The target is a SnoaL-like domain-containing protein from Rhodothermales.

Target sequence: MPYRPDIETTLARFADAWNTDDPDRRWSLVHSCAAGEVTYLGPASPRPVEGQAALAAFLGLPDDEPSDEPPHVEIGPIDLLHDWVRAAWRRTAGEEARTGLLVARVDREHRLVEILHFVD

Starting nanobody, numbered sequentially along the chain: QVQLVESGGGLVQAGGSLRLSCAASGFIDNLVFLAWYRQAPGKEREWVAAIYALLGITKYADSVKGRFTISRDNAKNTVYLQMNSLKPEDTAVYYCYVLTDERYWGQGTQVTVSA

In silico complex, binder last:
């Protein structure tokens, strides 16, 4: 059964994985918050991202536009519906901000299994 | 299992060129990501260049765009970093990184660029 503090922890780790510049830390964070056969679908990827290693590499992709300030991702607040979560997503870099929505399914260990990422 | 050995570092004058190599000693299966990182004395390790094998794309840090080229030779299990127009600020230990279902780091090779 999903439990809100555990899901919030999972999504916090997922945001941290986006935000770190350390590939070892990113790998560890993705392994802690996502299932082994996780899938991610989003507008920046022409194909589904499948598996923890591919997800870790994908989250590390740099923006095409240069920025003086490092980007920062925040995830939340969340809404729960059984084993599905809906969460607000924001990415800021300097004065630029992008928003979106994450819709994800979690397993019994509260790990991300399926991630749908809509960007406004 | 897989060991990465970097080579090709050394001392070079500003404006010069070096080619770094990273040879894998074992069979690489399910390759996801190849990269070069560097670390200057007293600074944090920073990303330099990468090949995102599953996405078929190549990316460079802004500080090296147009000067450095990452490439690979799959038949030889080797990754390269061609470094042109070198500057003193490129002085660092350069590390090769390979990601499959596991993470692999090389031991590093020193690049020193004198003014």
């Amino acid at each position: 059964m999903p439990y809100r503090p555990d899901i919030e922890t999972t999504l916090a780790r997922f945001a941290d994985a986006w935000n770190t510049d350390d590939p070892d830390r990113r790998w560890s964070l993705v392994h802690s918050c996502a299932a082994g056969e996780v899938t991610y679908l989003g507008p920046a990827s022409p194909r589904p991202v499948e598996g923890q290693a591919a997800l870790a590499a994908f989250l590390g992709l740099p923006d095409d536009e240069p920025s003086d300030e490092p980007p920062h991702v925040e995830i939340g607040p969340i809404d729960l519906l059984h084993d599905w979560v809906r969460a607000a997503w924001r990415r800021t870099a300097g004065e630029e901000a992008r928003t979106g929505l994450l819709v994800a399914r979690v397993d019994r260990e509260h790990r991300l299994v399926e991630i749908l990422h809509f960007v406004d | 299992q897989v060991q990465l050995v970097e080579s090709g570092g050394g001392l070079v004058q500003a404006g010069g060129s070096l080619r770094l190599s990273c040879a894998a000693s074992g069979f690489i299966d399910n390759l996801v990501f190849l990269a070069w990182y560097r670390q200057a004395p007293g600074k944090e390790r920073e990303w330099v260049a990468a090949i995102y094998a599953l996405l078929g794309i190549t990316k460079y840090a802004d500080s090296v765009k147009g000067r450095f080229t990452i490439s690979r030779d799959n038949a030889k299990n080797t990754v390269y970093l061609q470094m042109n127009s070198l500057k003193p600020e490129d002085t660092a230990v350069y590390y090769c990184y390979v990601l499959t279902d596991e993470r692999y780091w090389g031991q590093g090779t020193q690049v020193t660029v004198s003014a």

Every structure and binding effect described here comes from a computer prediction, not a measurement.

Is mutating the binder's leucine 99 to isoleucine a neutral change for binding?

Prediction: No, it's beneficial. In CDR3, Leu99 packs against the target's Ala53, whereas Ile99 also reaches Trp27 and Ala57. Branching closer to the backbone seems to suit this hydrophobic patch. Elsewhere, the binder's Leu55 picks up target Phe58, while its Val32 loses Ala53. This design becomes the parent for the next round.

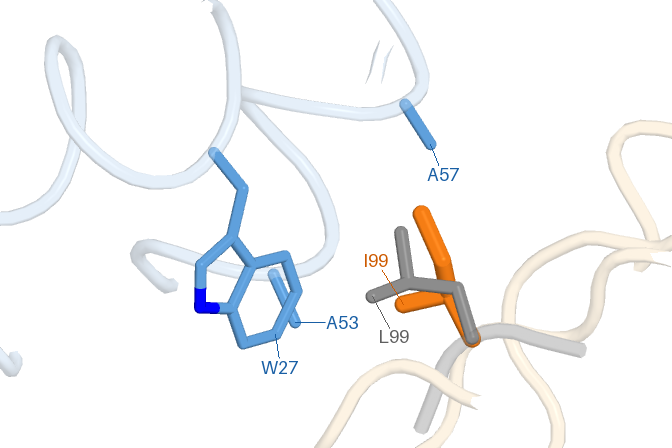
Leucine 99 to isoleucine beside Trp27, Ala53 and Ala57, with the old side chain gray, the new one orange and target residues blue. Each close-up shows one of several predicted models, with close polar atoms joined by dashes; the text goes by what most predictions agree on, which may be fewer bonds.

Does changing leucine 54 to phenylalanine and leucine 55 to tyrosine disrupt the binder's association with the target?

Prediction: Yes, association is disrupted. In CDR2, Phe54 keeps the backbone hydrogen bond to the target's Arg47 and adds packing against it. Tyr55 extends beyond target Phe58 to Pro46 and Val49. These added contacts don't explain the setback, and the parent stays.

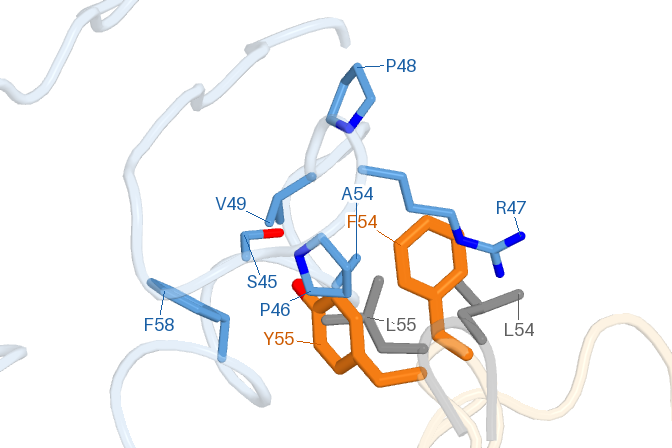
Leucine 54 to phenylalanine and leucine 55 to tyrosine, near target Pro46, Arg47, Val49 and Phe58.

How would changing tyrosine 97 to valine and isoleucine 99 to glutamate affect the interaction?

Prediction: It would weaken it greatly, leaving no reliable binding pose. In the parent's CDR3, Tyr97 rests on the target's Pro23 and Ile99 on Trp27, Ala53 and Ala57. Removing a ring and putting a charge against a nonpolar surface could each be costly. Neither mutation is kept.

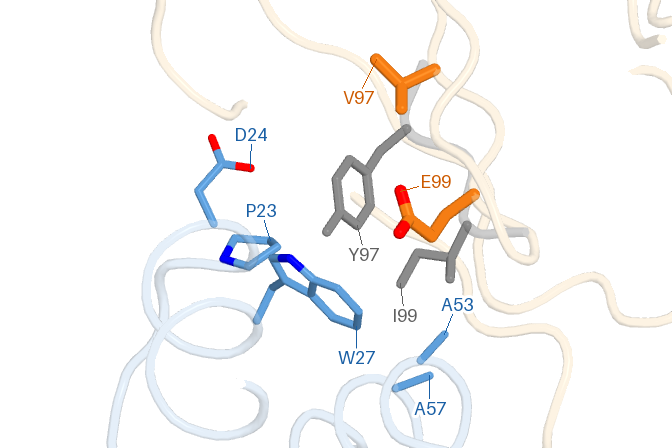
Tyrosine 97 to valine and isoleucine 99 to glutamate, with target Pro23, Trp27, Ala53 and Ala57.

How does mutating arginine 103 to proline alter the way the binder recognises the target?

Prediction: Recognition worsens sharply. Arg103, in CDR3, lies against the target's Asp24 and Trp27 and forms a salt bridge with the aspartate. Proline retains only Trp27, which the binder's Ile99 no longer touches. Losing Asp24 and constraining the backbone may both hurt, and arginine stays.

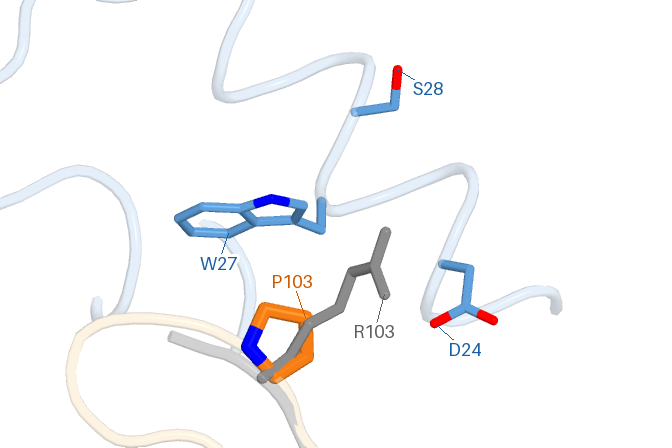
Arginine 103 to proline, next to target Asp24, Trp27 and Ser28.

Is changing tyrosine 52 to histidine and leucine 54 to proline neutral as far as binding goes?

Prediction: No, it's beneficial. His52 preserves tyrosine's hydrogen bond to the backbone of target Ala54 and its packing on Ala54, Ala57, Phe58 and Leu61. Pro54 keeps the backbone bond to target Arg47. The binder's Val32, Phe33 and Leu55 gain Ala53, Leu61 and Val49 respectively, although Ile99 loses Ala57. A smaller ring or a stiffer CDR2 may seat the binder better. Both mutations enter the parent, with neither credited alone.

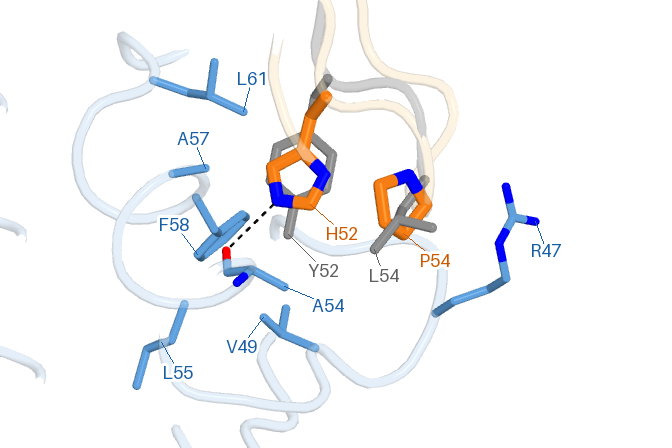
Tyrosine 52 to histidine and leucine 54 to proline, among target Arg47, Ala54, Ala57, Phe58 and Leu61.

Does changing isoleucine 99 to tryptophan and aspartate 101 to tryptophan disrupt association?

Prediction: Yes, severely, and no dependable pose emerges. The parent's Ile99 packs against the target's Trp27, which Asp101 only grazes. Two bulky rings may be more than CDR3 can accommodate here, so both are dropped.

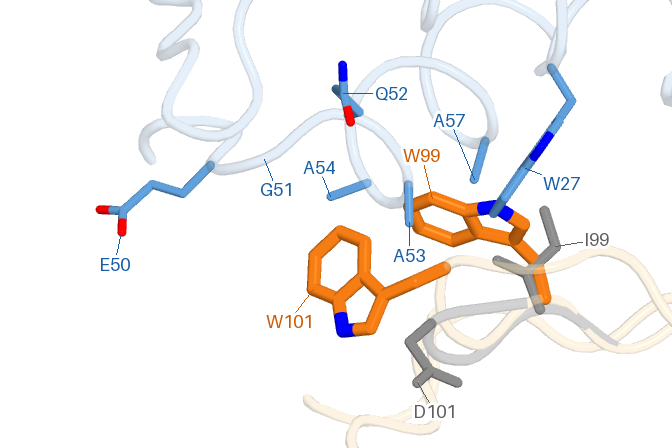
Isoleucine 99 to tryptophan and aspartate 101 to tryptophan, overlaid on the parent's pose near target Trp27 and Ala53.

How would mutating phenylalanine 33 to tryptophan change the interaction?

Prediction: It would weaken it greatly. Phe33, in CDR1, sits against the target's Ala57 and Leu61, but the tryptophan variant cannot be placed with confidence. The site probably has room for a single ring but not a fused pair. The parent is unchanged.

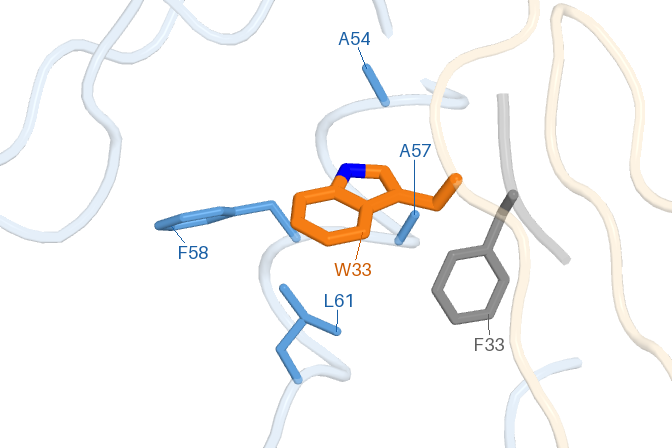
Phenylalanine 33 to tryptophan, facing target Ala57 and Leu61.

How does changing isoleucine 57 to tyrosine and arginine 103 to proline alter recognition?

Prediction: Recognition worsens. Tyr57, in CDR2, keeps isoleucine's contacts with the target's Pro46 and Leu61 and adds a hydrogen bond to the backbone of Ala44. Pro103 again gives up Asp24. Given its earlier result, proline is the likelier culprit, but the pair is discarded together.

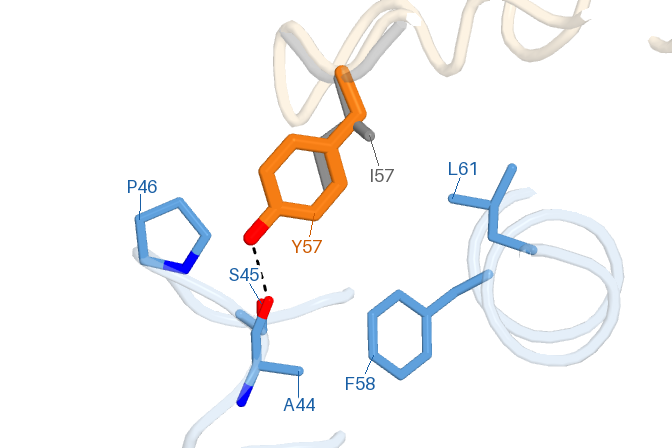
Isoleucine 57 to tyrosine, beside target Ala44, Pro46 and Leu61.

Is changing valine 32 to leucine and phenylalanine 33 to tyrosine neutral for binding?

Prediction: No, it's detrimental. Leu32 covers the target's Ala53 and Ala54 as valine does. Tyr33 keeps Ala57 but trades Leu61 for a hydrogen bond to the backbone of Gly60. The binder's His52, Leu55 and Ile57 each lose a packing partner, while Leu55 and Ile99 find new ones. The larger CDR1 residues may nudge the interface out of place, and the parent stands.

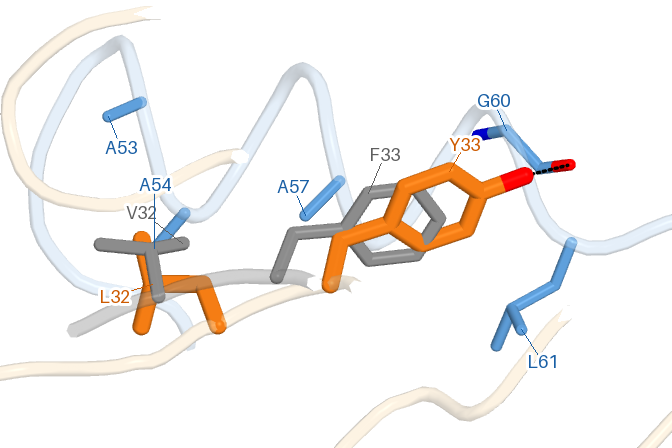
Valine 32 to leucine and phenylalanine 33 to tyrosine, with target Ala53, Ala54, Ala57 and Gly60.

Does mutating arginine 103 to phenylalanine disrupt association?

Prediction: Yes, association is disrupted. Phenylalanine still packs against the target's Asp24 and Trp27, but the salt bridge is gone. A nonpolar ring is presumably a poor neighbour for a carboxylate, so arginine remains.

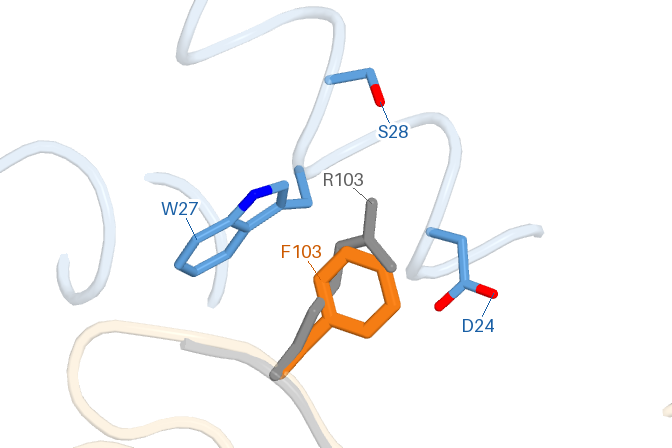
Arginine 103 to phenylalanine, against target Asp24 and Trp27.

How would changing glycine 56 to proline and lysine 59 to serine affect the interaction?

Prediction: It would weaken it drastically, with no credible pose left. In the parent's CDR2, Gly56 just brushes the target's Arg47, while Lys59 lies along Leu61 and Pro62 and forms a salt bridge with Asp64. Serine is short and uncharged, and proline may distort the loop. Either could be responsible, and neither is kept.

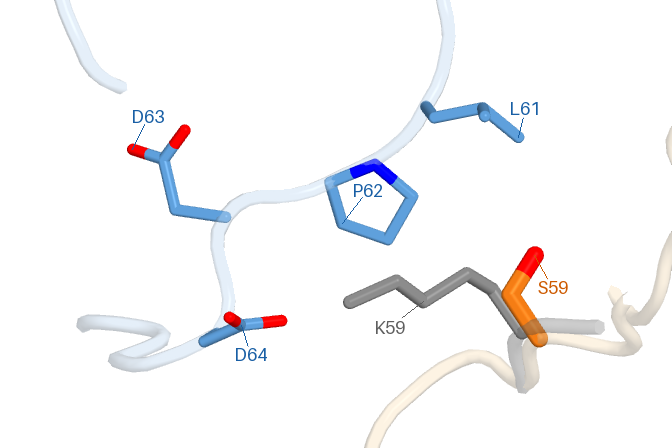
Lysine 59 to serine, overlaid on the parent's pose by target Leu61, Pro62 and Asp64.

How does mutating arginine 103 to aspartate alter recognition?

Prediction: Recognition worsens sharply, and the complex cannot be modelled reliably. Where arginine pairs with the target's Asp24, aspartate would bring a second negative charge and offer Trp27 less to pack against. Repulsion is a likely cause, and the parent stays.

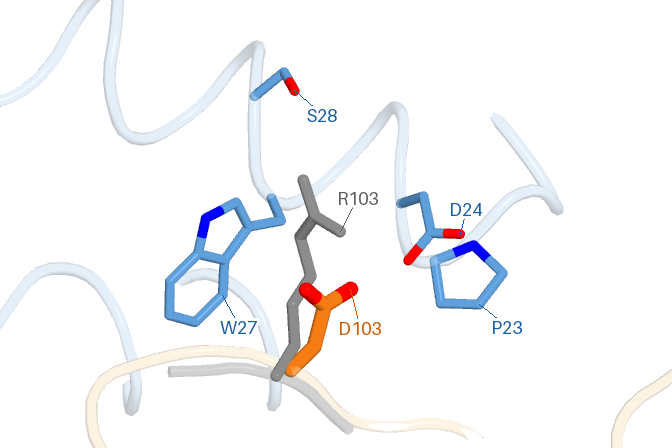
Arginine 103 to aspartate, overlaid on the parent's pose near target Asp24 and Trp27.

Is mutating phenylalanine 33 to tyrosine, on its own, a neutral change?

Prediction: No, it's beneficial. Tyr33 keeps the target's Ala57 and loses Leu61, with no hydrogen bond to Gly60 this time, so the contacts don't account for the gain. The result does suggest that Leu32 spoiled the earlier pairing. Tyr33 joins the parent.

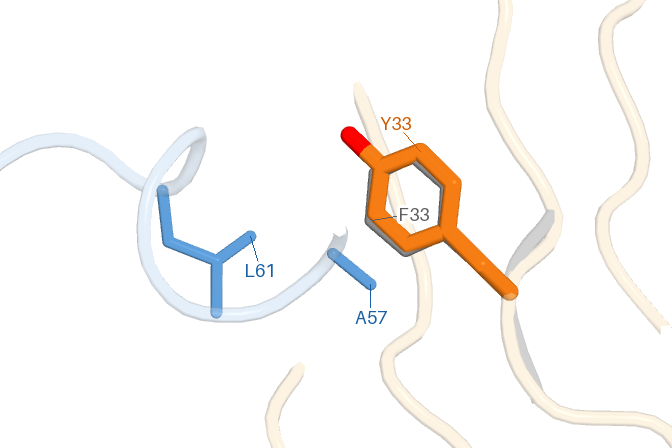
Phenylalanine 33 to tyrosine, beside target Ala57 and Leu61.

Does changing histidine 52 to tyrosine and arginine 103 to proline disrupt association?

Prediction: Yes, association is disrupted. Tyr52 still hydrogen-bonds to the backbone of target Ala54 but no longer packs against that residue, and Pro103 loses Asp24. The binder's Ile57 also lets go of Pro46 and Leu61. With proline present, tyrosine's own effect is unclear. Both are dropped.

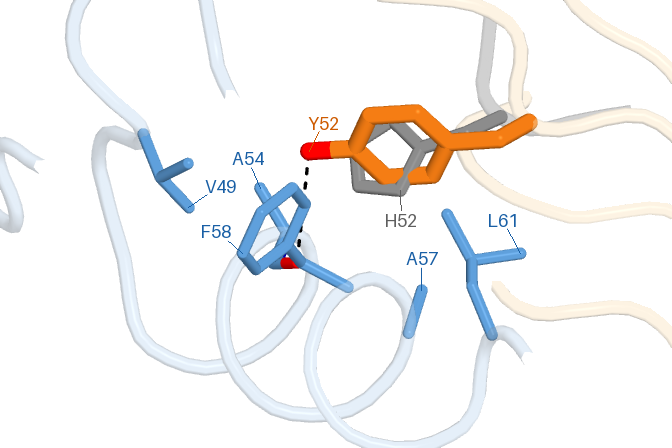
Histidine 52 to tyrosine, among target Ala54, Ala57, Phe58 and Leu61.

How would mutating tyrosine 97 to arginine change the interaction?

Prediction: It would weaken it greatly, leaving no trustworthy pose. Tyr97 packs on the target's Pro23, and aromatic faces generally suit proline rings. A flexible, charged chain apparently cannot substitute, even with the target's Asp24 nearby. Tyrosine stays.

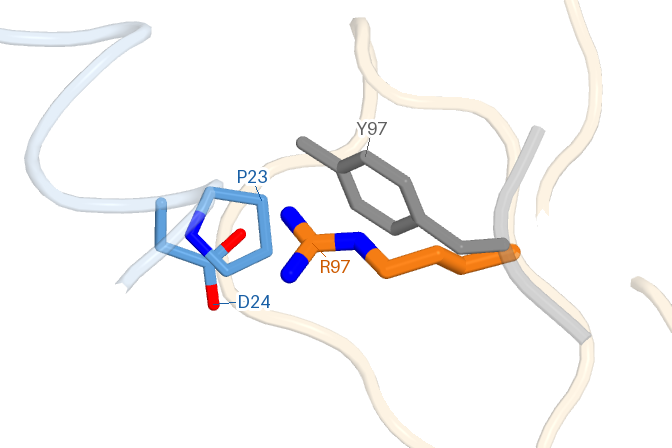
Tyrosine 97 to arginine, overlaid on the parent's pose by target Pro23 and Asp24.

How does changing tyrosine 33 to phenylalanine and glycine 56 to tyrosine alter recognition?

Prediction: Recognition worsens. Phe33 regains the target's Leu61, and Tyr56 packs against Arg47, which glycine hardly reaches. Yet the first mutation undoes a favorable change, and the second evidently fails to compensate. The parent is retained.

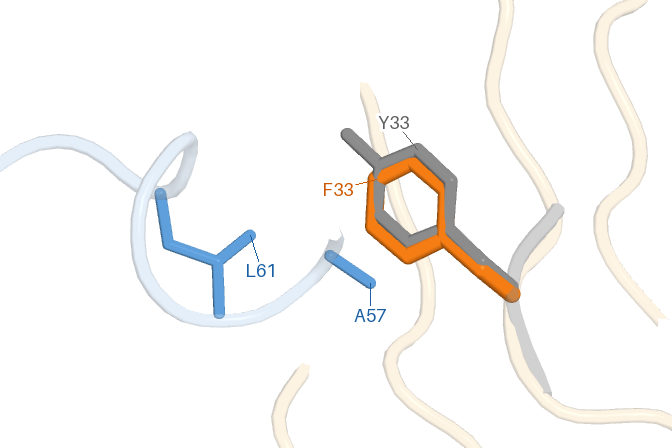
Tyrosine 33 to phenylalanine, with target Ala57 and Leu61.

Is changing histidine 52 to phenylalanine and arginine 103 to proline neutral for binding?

Prediction: No, it's detrimental. Phe52 keeps histidine's packing partners but has no polar group to bond with the backbone of target Ala54. Pro103 once more loses Asp24. The cost cannot be divided between them, and neither goes forward.

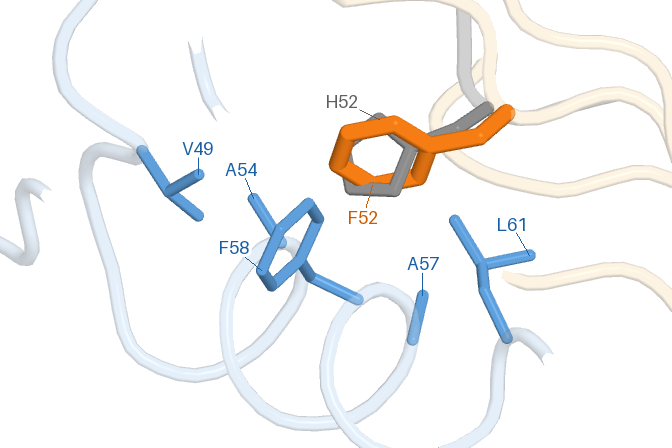
Histidine 52 to phenylalanine, among target Ala54, Ala57, Phe58 and Leu61.

Does mutating arginine 103 to histidine disrupt association?

Prediction: No, association is essentially unaffected. Histidine packs on the target's Asp24 and Trp27 without a salt bridge, and the binder's Ile99 regains Ala57. The bridge therefore seems dispensable if the side chain covers both residues and, unlike phenylalanine, is polar. With no clear gain, arginine stays.

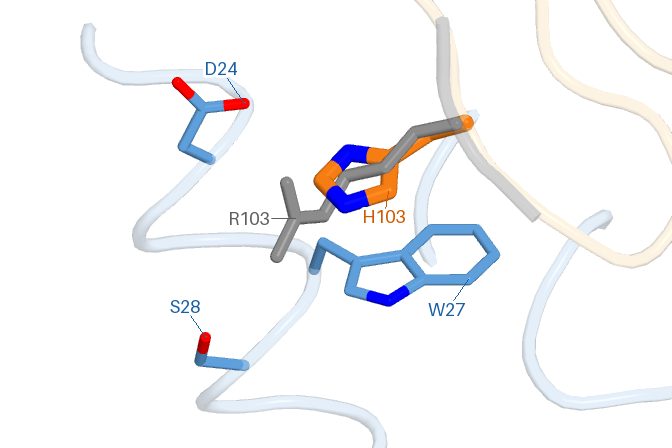
Arginine 103 to histidine, against target Asp24 and Trp27.

How would mutating valine 32 to tryptophan change the interaction?

Prediction: It would weaken it greatly. Trp32 still touches the target's Ala53 and Ala54, but the binder's His52 loses Phe58 and both its packing and hydrogen bond with Ala54. The bulky ring probably pushes CDR2 off the helix, so valine is kept.

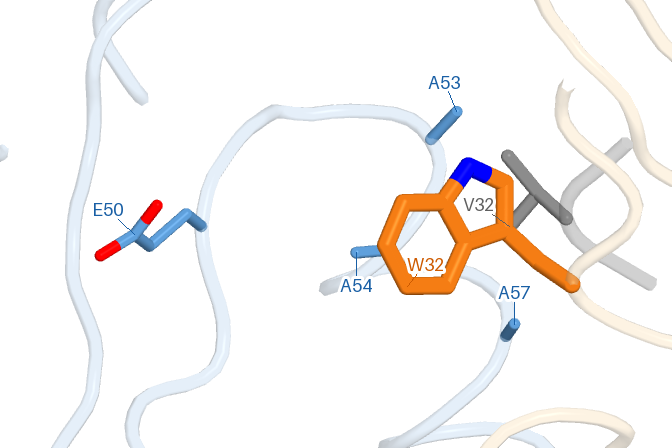
Valine 32 to tryptophan, next to target Ala53, Ala54 and Ala57.

The best design overall carries Tyr33, His52, Pro54 and Ile99. Its interface is modelled with confidence, and it is predicted to bind far better than the starting nanobody.

Final sequence: QVQLVESGGGLVQAGGSLRLSCAASGFIDNLVYLAWYRQAPGKEREWVAAIHAPLGITKYADSVKGRFTISRDNAKNTVYLQMNSLKPEDTAVYYCYVITDERYWGQGTQVTVSA

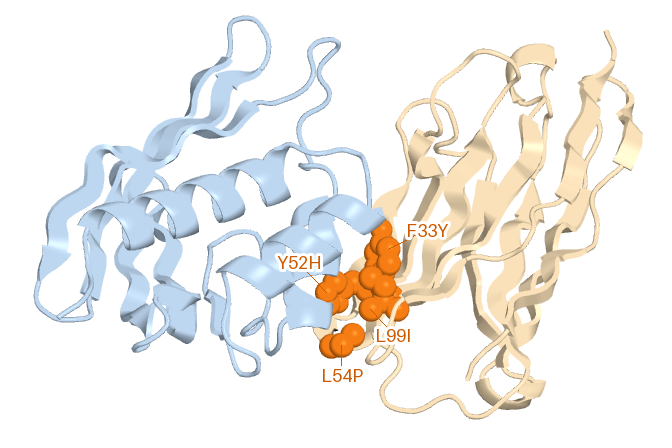
The final complex, with the target pale blue, the binder pale orange and side chains that differ from the start as orange spheres.

Against the target's helix bearing Ala53, Ala54, Ala57 and Phe58, the predictions favor a close fit over bulk: valine at binder position 32, tyrosine at 33 and isoleucine at 99. Histidine at 52 bonds to that helix's backbone and is favored together with proline at 54. Along the target's loops, the binder's Leu55 and Ile57 supply nonpolar packing and Lys59 pairs with Asp64, though none is tested alone.

At the target's Pro23, Asp24 and Trp27, the predictions favor tyrosine at binder position 97 and arginine or histidine at 103, alongside the unaltered framework residues Tyr37 and Trp105. They argue against enlarging position 32, tryptophan at 33, arginine at 97, and proline, phenylalanine or aspartate at 103. Extra contacts alone are a poor guide, since several designs that add them are predicted to bind less well.